# A helical minibinder against bacterial Endonuclease V

## The starting design

The target is bacterial Endonuclease V, a DNA repair enzyme.

Target sequence: MILAFDAHYQDTGSRLVAAIFQDWTDAEASTLKTWTFGPAADYAPGQFYLRELPLITAALADFDLAELKAIVVDGYVYLNDQGRLGLGGHLYNELDGKIPVIGIAKSYFRDTNAEAVLRGESKKPLYVTSLGMPQAEAAAHLRSMAGPYRMPDILAAVDRGAKG

Starting binder, 63 residues: QEKKLSPAEEEDIIINAIRRIFNELLKEILQSGGKNSSRLAYEVFEEKRELKREVREEFERLQ

The predicted pose of the binder on its target:
């Protein structure tokens, strides 16, 4: 199975949503699963990933990791070409490199060498980074995902679920 | 003959067990909604990483 996560943060609490799906071309997720967590604390500079990483890690307690083919996160796996990690890279390391992690970001971040993917009629690319899977393969998967718009239908559903 | 666990297989079993136990604890803390839940979750997360590091170092010394 494949998981795609997104989170939404409010002063009253945090919501994490996962789409669970079998194939990259599925028209919709088999399941959307939701976790509700307490309010996030302020984090030290340079540790911004600690807001979402513990939530995803906690949610993964509900899954048999041996059944996972890949995990998709909102944002970057790496933040430069010199090994600085984003959320996805930290997640990959927390999983001891056993599961491919794909980062799909809505905004450009310089010096990442992310692959830009155009979908539908949008002129605004999505930006792909990965670990445990070649980046070109991850980009091809994103390109193949169902839906006529910039965001694949499954990822749009996760974003809507997180926002409530 | 029955298969004996290699040091690498023993290490992997222990690392996987640590991950499962600490991730379940992390989930319970984060779902509690307490005022300090995020800070406590951070401490649990860091203790998991430190324990895994110590286990890996011990197995490296045994080789």
């Amino acid at each position: 199975m494949i998981l795609a996560f997104d989170a939404h943060y409010q002063d009253t609490g945090s919501r994490l949503v996962a789409a669970i799906f079998q194939d990259w071309t599925d028209a919709e997720a088999s399941t959307l699963k939701t976790w509700t967590f307490g309010p996030a604390a302020d984090y030290a500079p340079g540790q911004f990933y600690l807001r979402e990483l513990p939530l995803i890690t906690a949610a993964l307690a509900d899954f048999d990791l041996a059944e996972l083919k890949a995990i998709v996160v909102d944002g970057y796996v790496y933040l430069n070409d010199q090994g600085r990690l984003g959320l996805g890279g930290h997640l990959y390391n927390e999983l001891d490199g056993k599961i491919p992690v794909i980062g799909i970001a809505k905004s450009y971040f310089r010096d990442t060498n992310a692959e830009a993917v155009l979908r539908g009629e949008s002129k605004k690319p999505l930006y792909v980074t990965s670990l445990g899977m070649p980046q070109a393969e991850a980009a091809a998967h994103l390109r193949s995902m169902a839906g006529p718009y910039r965001m694949p239908d499954i990822l749009a559903a996760v974003d809507r679920g997180a926002k409530g | 003959q029955e298969k004996k666990l290699s040091p690498a297989e023993e290490e992997d079993i222990i690392i996987n067990a640590i991950r499962r136990i600490f991730n379940e604890l992390l989930k319970e803390i984060l779902q509690s909604g307490g005022k300090n839940s995020s800070r406590l979750a951070y401490e649990v997360f860091e203790e998991k990483r430190e324990l895994k590091r110590e286990v890996r170092e011990e197995f490296e010394r045994l080789q």

All structures and effects on binding are computed estimates, untested by experiment.

The binder presents two helices. On helix 1, L26 and L30 cover a largely nonpolar target patch comprising F37, P54, L55, T57 and A58. On helix 2, S38 meets the target's P39–A41 loop, Y42 rests on target L50, and F45 lies against target L53, T57 and E94. Salt bridges to target D62, E94, D96 and K98 complete the interface.

Each round modifies the working design, the best so far. Substitutions are always in the binder and are retained only where stated.

## The nonpolar patch and adjoining loop

Round 1 combines L to E at position 30 with R to A at position 49. The predicted call is a large reduction in binding. No reliable pose emerges. Placing a carboxylate against target F37, P54 and L55 is probably costly, but the arginine's salt bridge to target E94 is removed too.

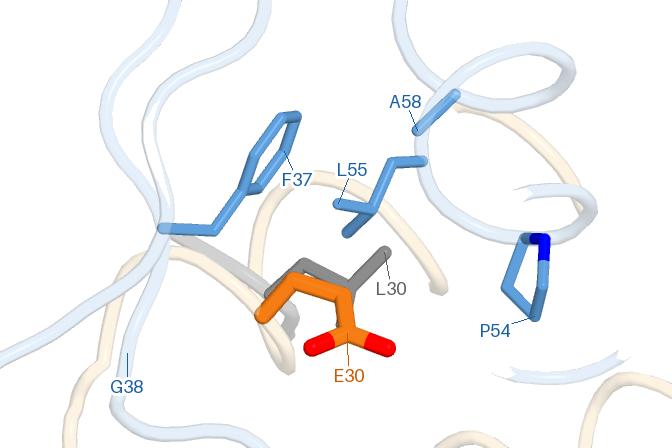
L to E at position 30 near target F37, P54 and L55, with the old side chain gray, the new one orange and target residues blue. Each close-up shows one of several predicted models, with close polar atoms joined by dashes; a bond that most other predictions lack is treated as absent in the text.

In round 2, S to L at position 38 disfavors predicted binding. Serine hydrogen-bonds to the backbone of target P39 and A41, whereas leucine only lies against target A40 and Y43. The larger side chain may suit this loop poorly.

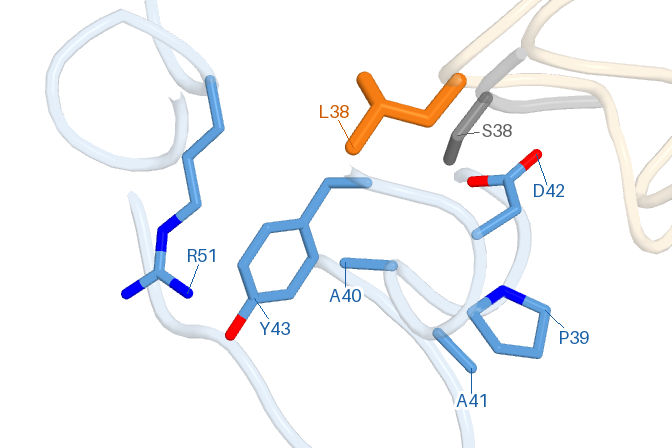
S to L at position 38, beside target P39, A40, A41 and Y43.

Round 3 pairs D to K at position 12 with F to V at position 45, and modeled binding deteriorates. The binder cannot be placed with confidence. Lysine turns a salt bridge with target K98 into potential repulsion, while valine offers less bulk to cover target L53 and T57. Either could contribute.

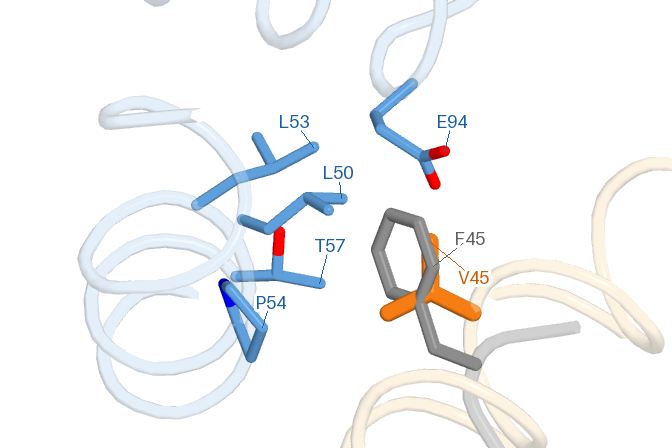
F to V at position 45, near target L53, T57 and E94.

With Y to L at position 42 and E to A at position 54 in round 4, the working design is predicted to be outperformed. Leucine contacts target L50 as tyrosine did, and binder position 54 has no persistent contact before or after, so the contacts do not explain the gain. Both substitutions are carried forward.

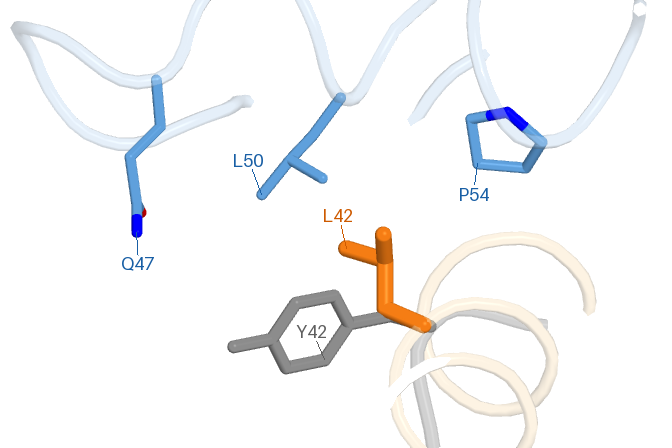
Y to L at position 42, with target Q47, L50 and P54.

## Helix 1 and the interface margins

Round 5 introduces N to K at position 23 and E to L at position 24. The prediction is sharply reduced binding, without a dependable pose. N23 had rested on target T57, while E24 only grazed target A61. A long, charged lysine may fit poorly at T57, though the effects cannot be separated.

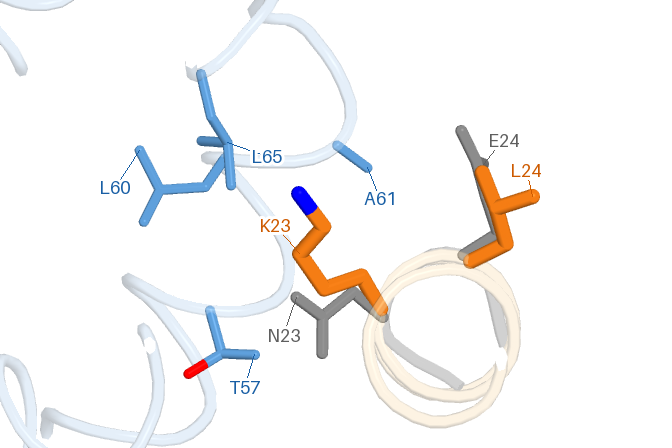
N to K at position 23 and E to L at position 24, near target T57 and A61.

Applied in round 6, L to Y at position 26 and K to R at position 52 strongly disfavor computed binding. The pose is again uncertain. Tyrosine may crowd target T57 and A58, which leucine touched lightly. Arginine may also fail to reproduce lysine's hydrogen bond to the target E94 backbone and salt bridge to target D96.

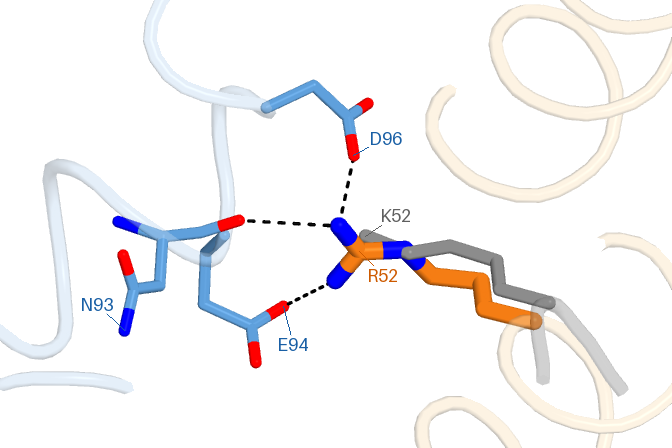
K to R at position 52, beside target N93, E94 and D96.

After R to K at position 39 in round 7, predicted binding remains comparable. Arginine has no stable target contact, and lysine merely brushes target A41. Binder R19 loses a contact with target L95, at no evident cost.

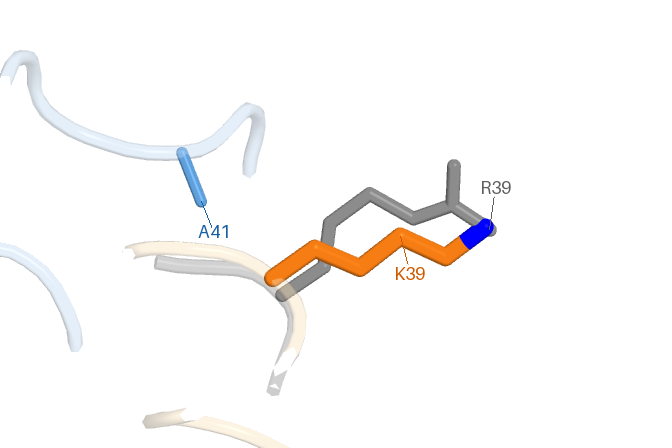
R to K at position 39, near target A41.

Round 8 makes N to A at position 16 and S to V at position 38, and the result is expected to match the working design. Position 16 loses a marginal contact with target K98. Valine stays against target A40 and A41 without serine's hydrogen bonds, suggesting that size matters more than hydrogen bonding here.

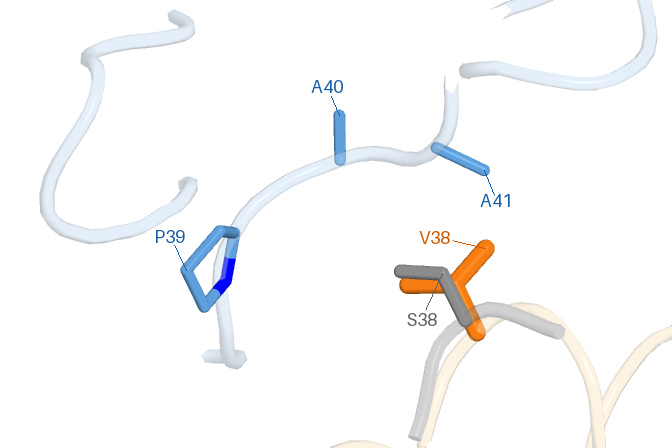
S to V at position 38, beside target P39, A40 and A41.

## The surface around target P54

Round 9 tests F to M at position 45. The predicted call is greatly enhanced binding. In the working design, phenylalanine contacts target L53 and E94, and methionine extends this to P54 and T57. Its flexible, nonpolar chain probably follows the surface better than a rigid ring. Binder N23 also gains contact with target A61, and binder K48 with target E94. M45 is carried forward.

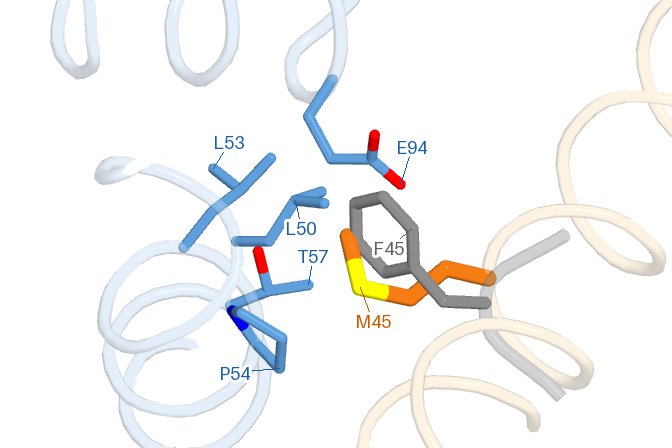
F to M at position 45, among target L53, P54, T57 and E94.

In round 10, L to V at position 26 is neutral for predicted binding. Valine keeps target A58 but gives up P54 and T57. Binder L42 now reaches target P54, which may compensate.

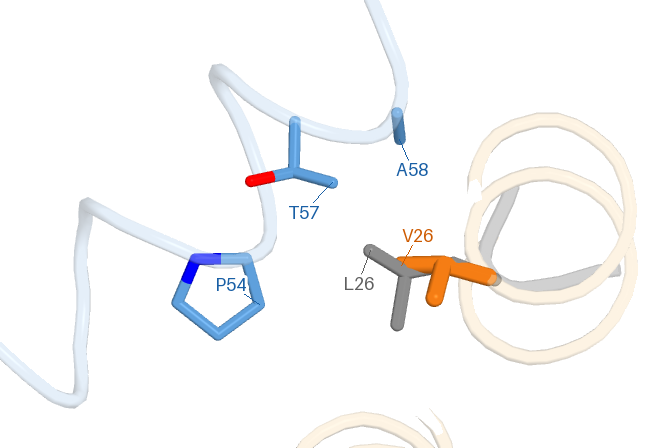
L to V at position 26, with target P54, T57 and A58.

Following L to P at position 30 and S to F at position 38 in round 11, modeled binding deteriorates severely. The pose shifts, and proline meets target W35 and F37, losing leucine's contacts with P54 and L55 and its backbone hydrogen bond to G38. Phenylalanine spreads onto target P54 and L55, where serine only skimmed the loop. Helix distortion by proline and displacement by the ring are both plausible causes.

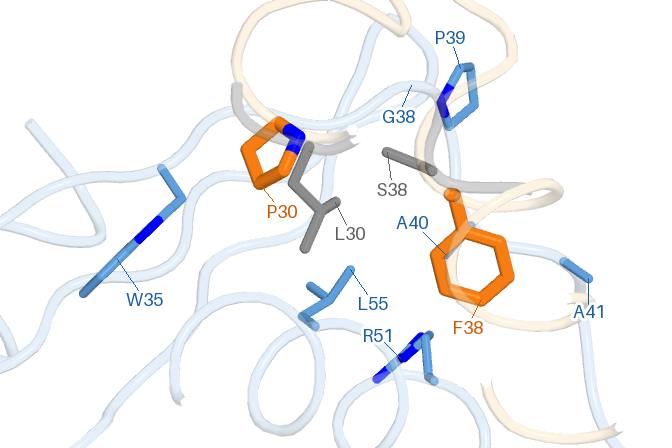
L to P at position 30 and S to F at position 38 near target W35, G38 and L55, with the old binder overlaid on the new pose.

Given L to F at position 30 and A to S at position 41 in round 12, the working design is predicted to remain by far the better binder. Both residues keep their contacts, a light one with target P54 in the case of position 41. However, binder L26 loses target P54, and binder M45 loses target T57. The larger ring may push the helices away, although serine's part is unresolved.

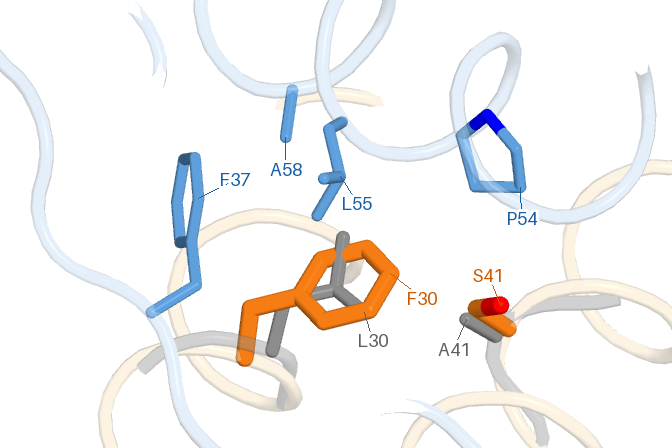
L to F at position 30 and A to S at position 41, near target F37, P54 and L55.

Round 13 examines M to K at position 45. The prediction is a steep reduction in binding. Lysine abandons target L53, P54 and T57 and scarcely reaches E94, while binder L30 and L42 lose target L55 and L50, respectively. Despite the nearby glutamate, this site appears to need a nonpolar side chain.

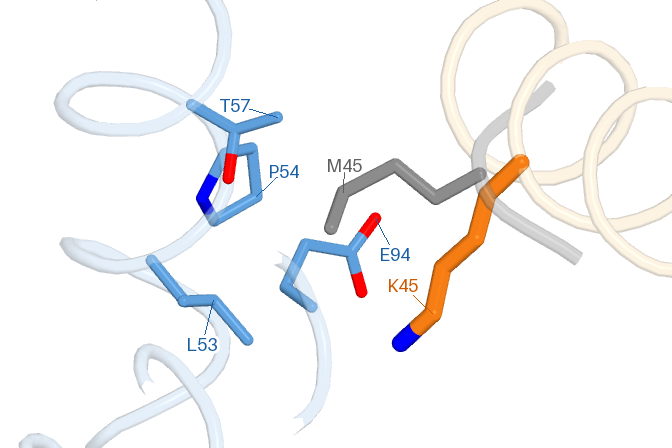
M to K at position 45, with target L53, P54, T57 and E94.

Applied in round 14, K to I at position 27 and L to I at position 30 heavily disfavor computed binding. The binder shifts. Position 27 trades target A58 and a salt bridge with D62 for contact with P54, while position 30 leaves target F37, G38 and L55 for A41 and R51. The lost charge pair and isoleucine's different branching could each unsettle the pose.

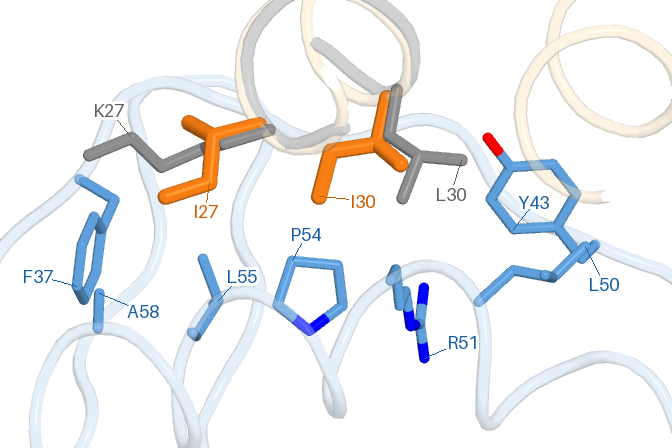
K to I at position 27 and L to I at position 30 near target F37, P54 and A58, with the old binder overlaid on the new pose.

After P to L at position 7 and L to I at position 26 in round 15, predicted binding is little changed. Position 7 makes no lasting target contact. Isoleucine touches target P54, T57 and A58 more lightly than leucine, and binder L42 again reaches target P54, possibly offsetting this.

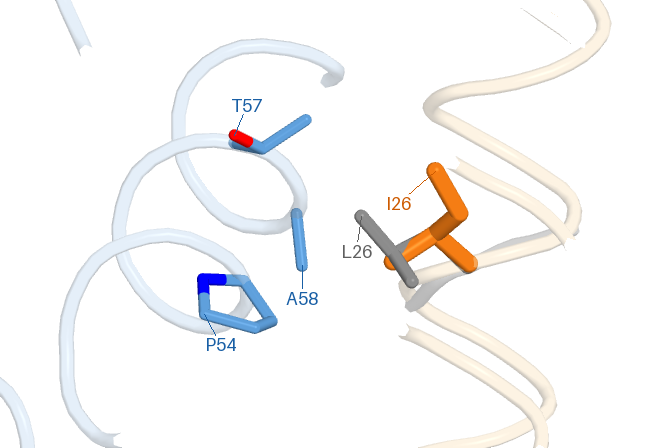
L to I at position 26, with target P54, T57 and A58.

## The L53 and L50 sites and their flanks

With M to N at position 45 and R to N at position 56 in round 16, the working design is expected to remain much the stronger binder. The short, polar N45 loses target L53 and only grazes P54, T57 and E94, consistent with a nonpolar preference. The salt bridge from position 56 to target D96 also disappears and may share responsibility.

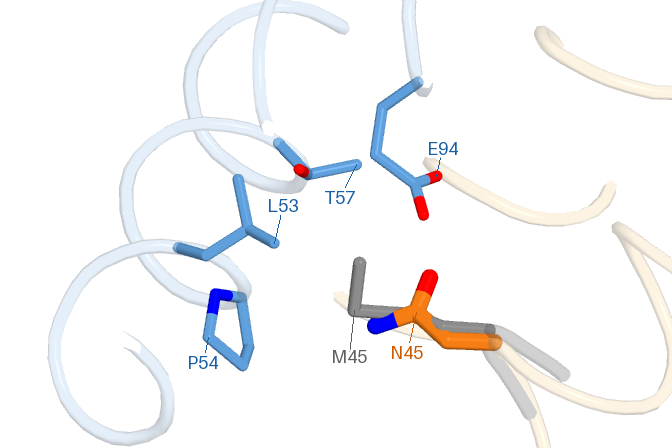
M to N at position 45, near target L53, P54, T57 and E94.

Round 17 joins R to T at position 19 with L to V at position 26. The predicted call is enhanced binding. Threonine has less contact with target L65 than arginine did. Valine again keeps only target A58, while binder L42 gains target P54. Since valine alone was neutral in round 10, the gain likely depends on T19, alone or in combination, though its contacts offer no explanation. Both substitutions are carried forward.

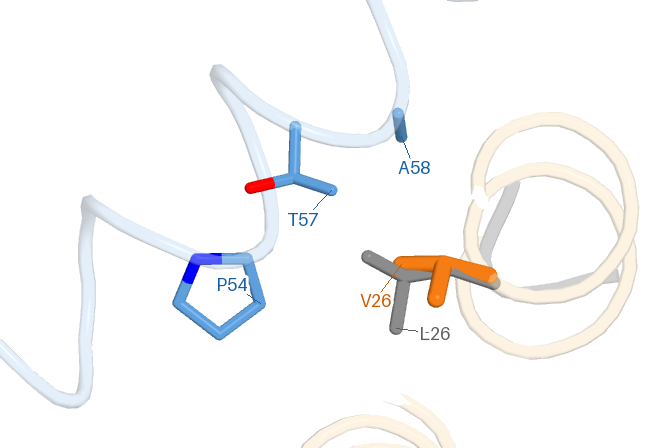
L to V at position 26, beside target P54, T57 and A58.

In round 18, L to Y at position 42 and K to R at position 52 strongly disfavor predicted binding. Tyrosine adds a hydrogen bond to the target L50 backbone but loses leucine's contact with target Y43. Arginine keeps the hydrogen bond to the target E94 backbone but loses the D96 salt bridge. Neither substitution is tested alone, so the cause remains open.

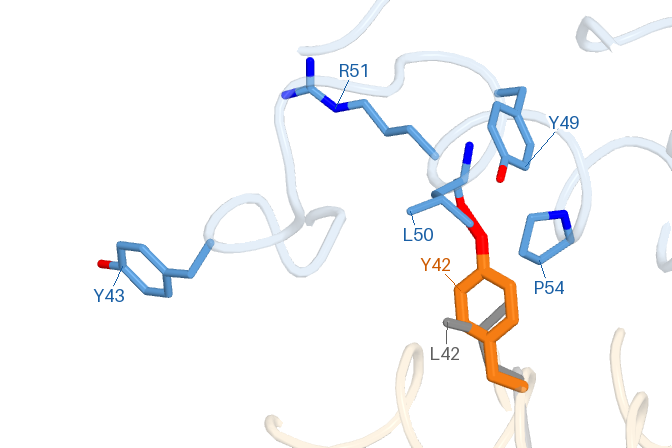
L to Y at position 42, among target Y43, L50 and P54.

## The resulting complex

The best design comes from round 17: QEKKLSPAEEEDIIINAITRIFNELVKEILQSGGKNSSRLALEVMEEKRELKRAVREEFERLQ

It differs from the start at T19, V26, L42, M45 and A54. Its interface is modeled with confidence, and its predicted binding is far better than that of the starting design.

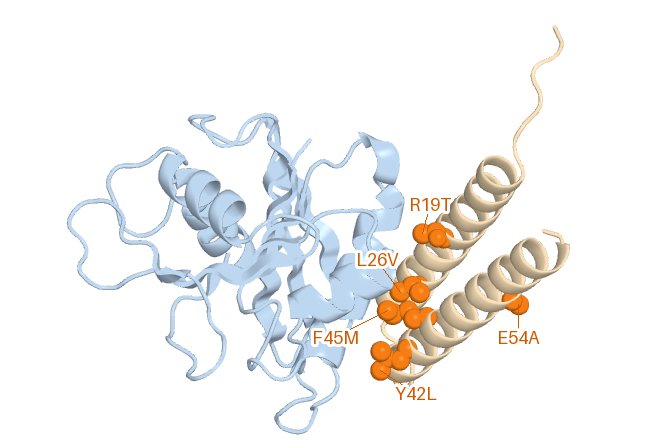
The whole final complex, with the target pale blue, the binder pale orange and side chains that differ from the start as orange spheres.

## What the target wants

The predictions favor medium-sized nonpolar side chains around target P54. The clearest case is methionine at binder position 45, covering target L53, P54, T57 and E94. It surpasses phenylalanine, whereas lysine is strongly disfavored. Leucine is favored at position 30, against target F37, P54 and L55, and at position 42, against target Y43, L50 and P54, although both preferences rest on paired substitutions. Position 26 accepts leucine, isoleucine or valine, position 38 tolerates serine or valine, and position 19 does not need a long arginine.

Around this core, the favored design keeps complementary charges: binder K27 with target D62, K48 and R49 with E94, K52 and R56 with D96, and D12 with K98. Their individual contributions are not established.

The predictions argue against charged or polar residues in the nonpolar core, proline at position 30, added bulk at positions 26, 30 and 38, and changes that break the surrounding salt bridges.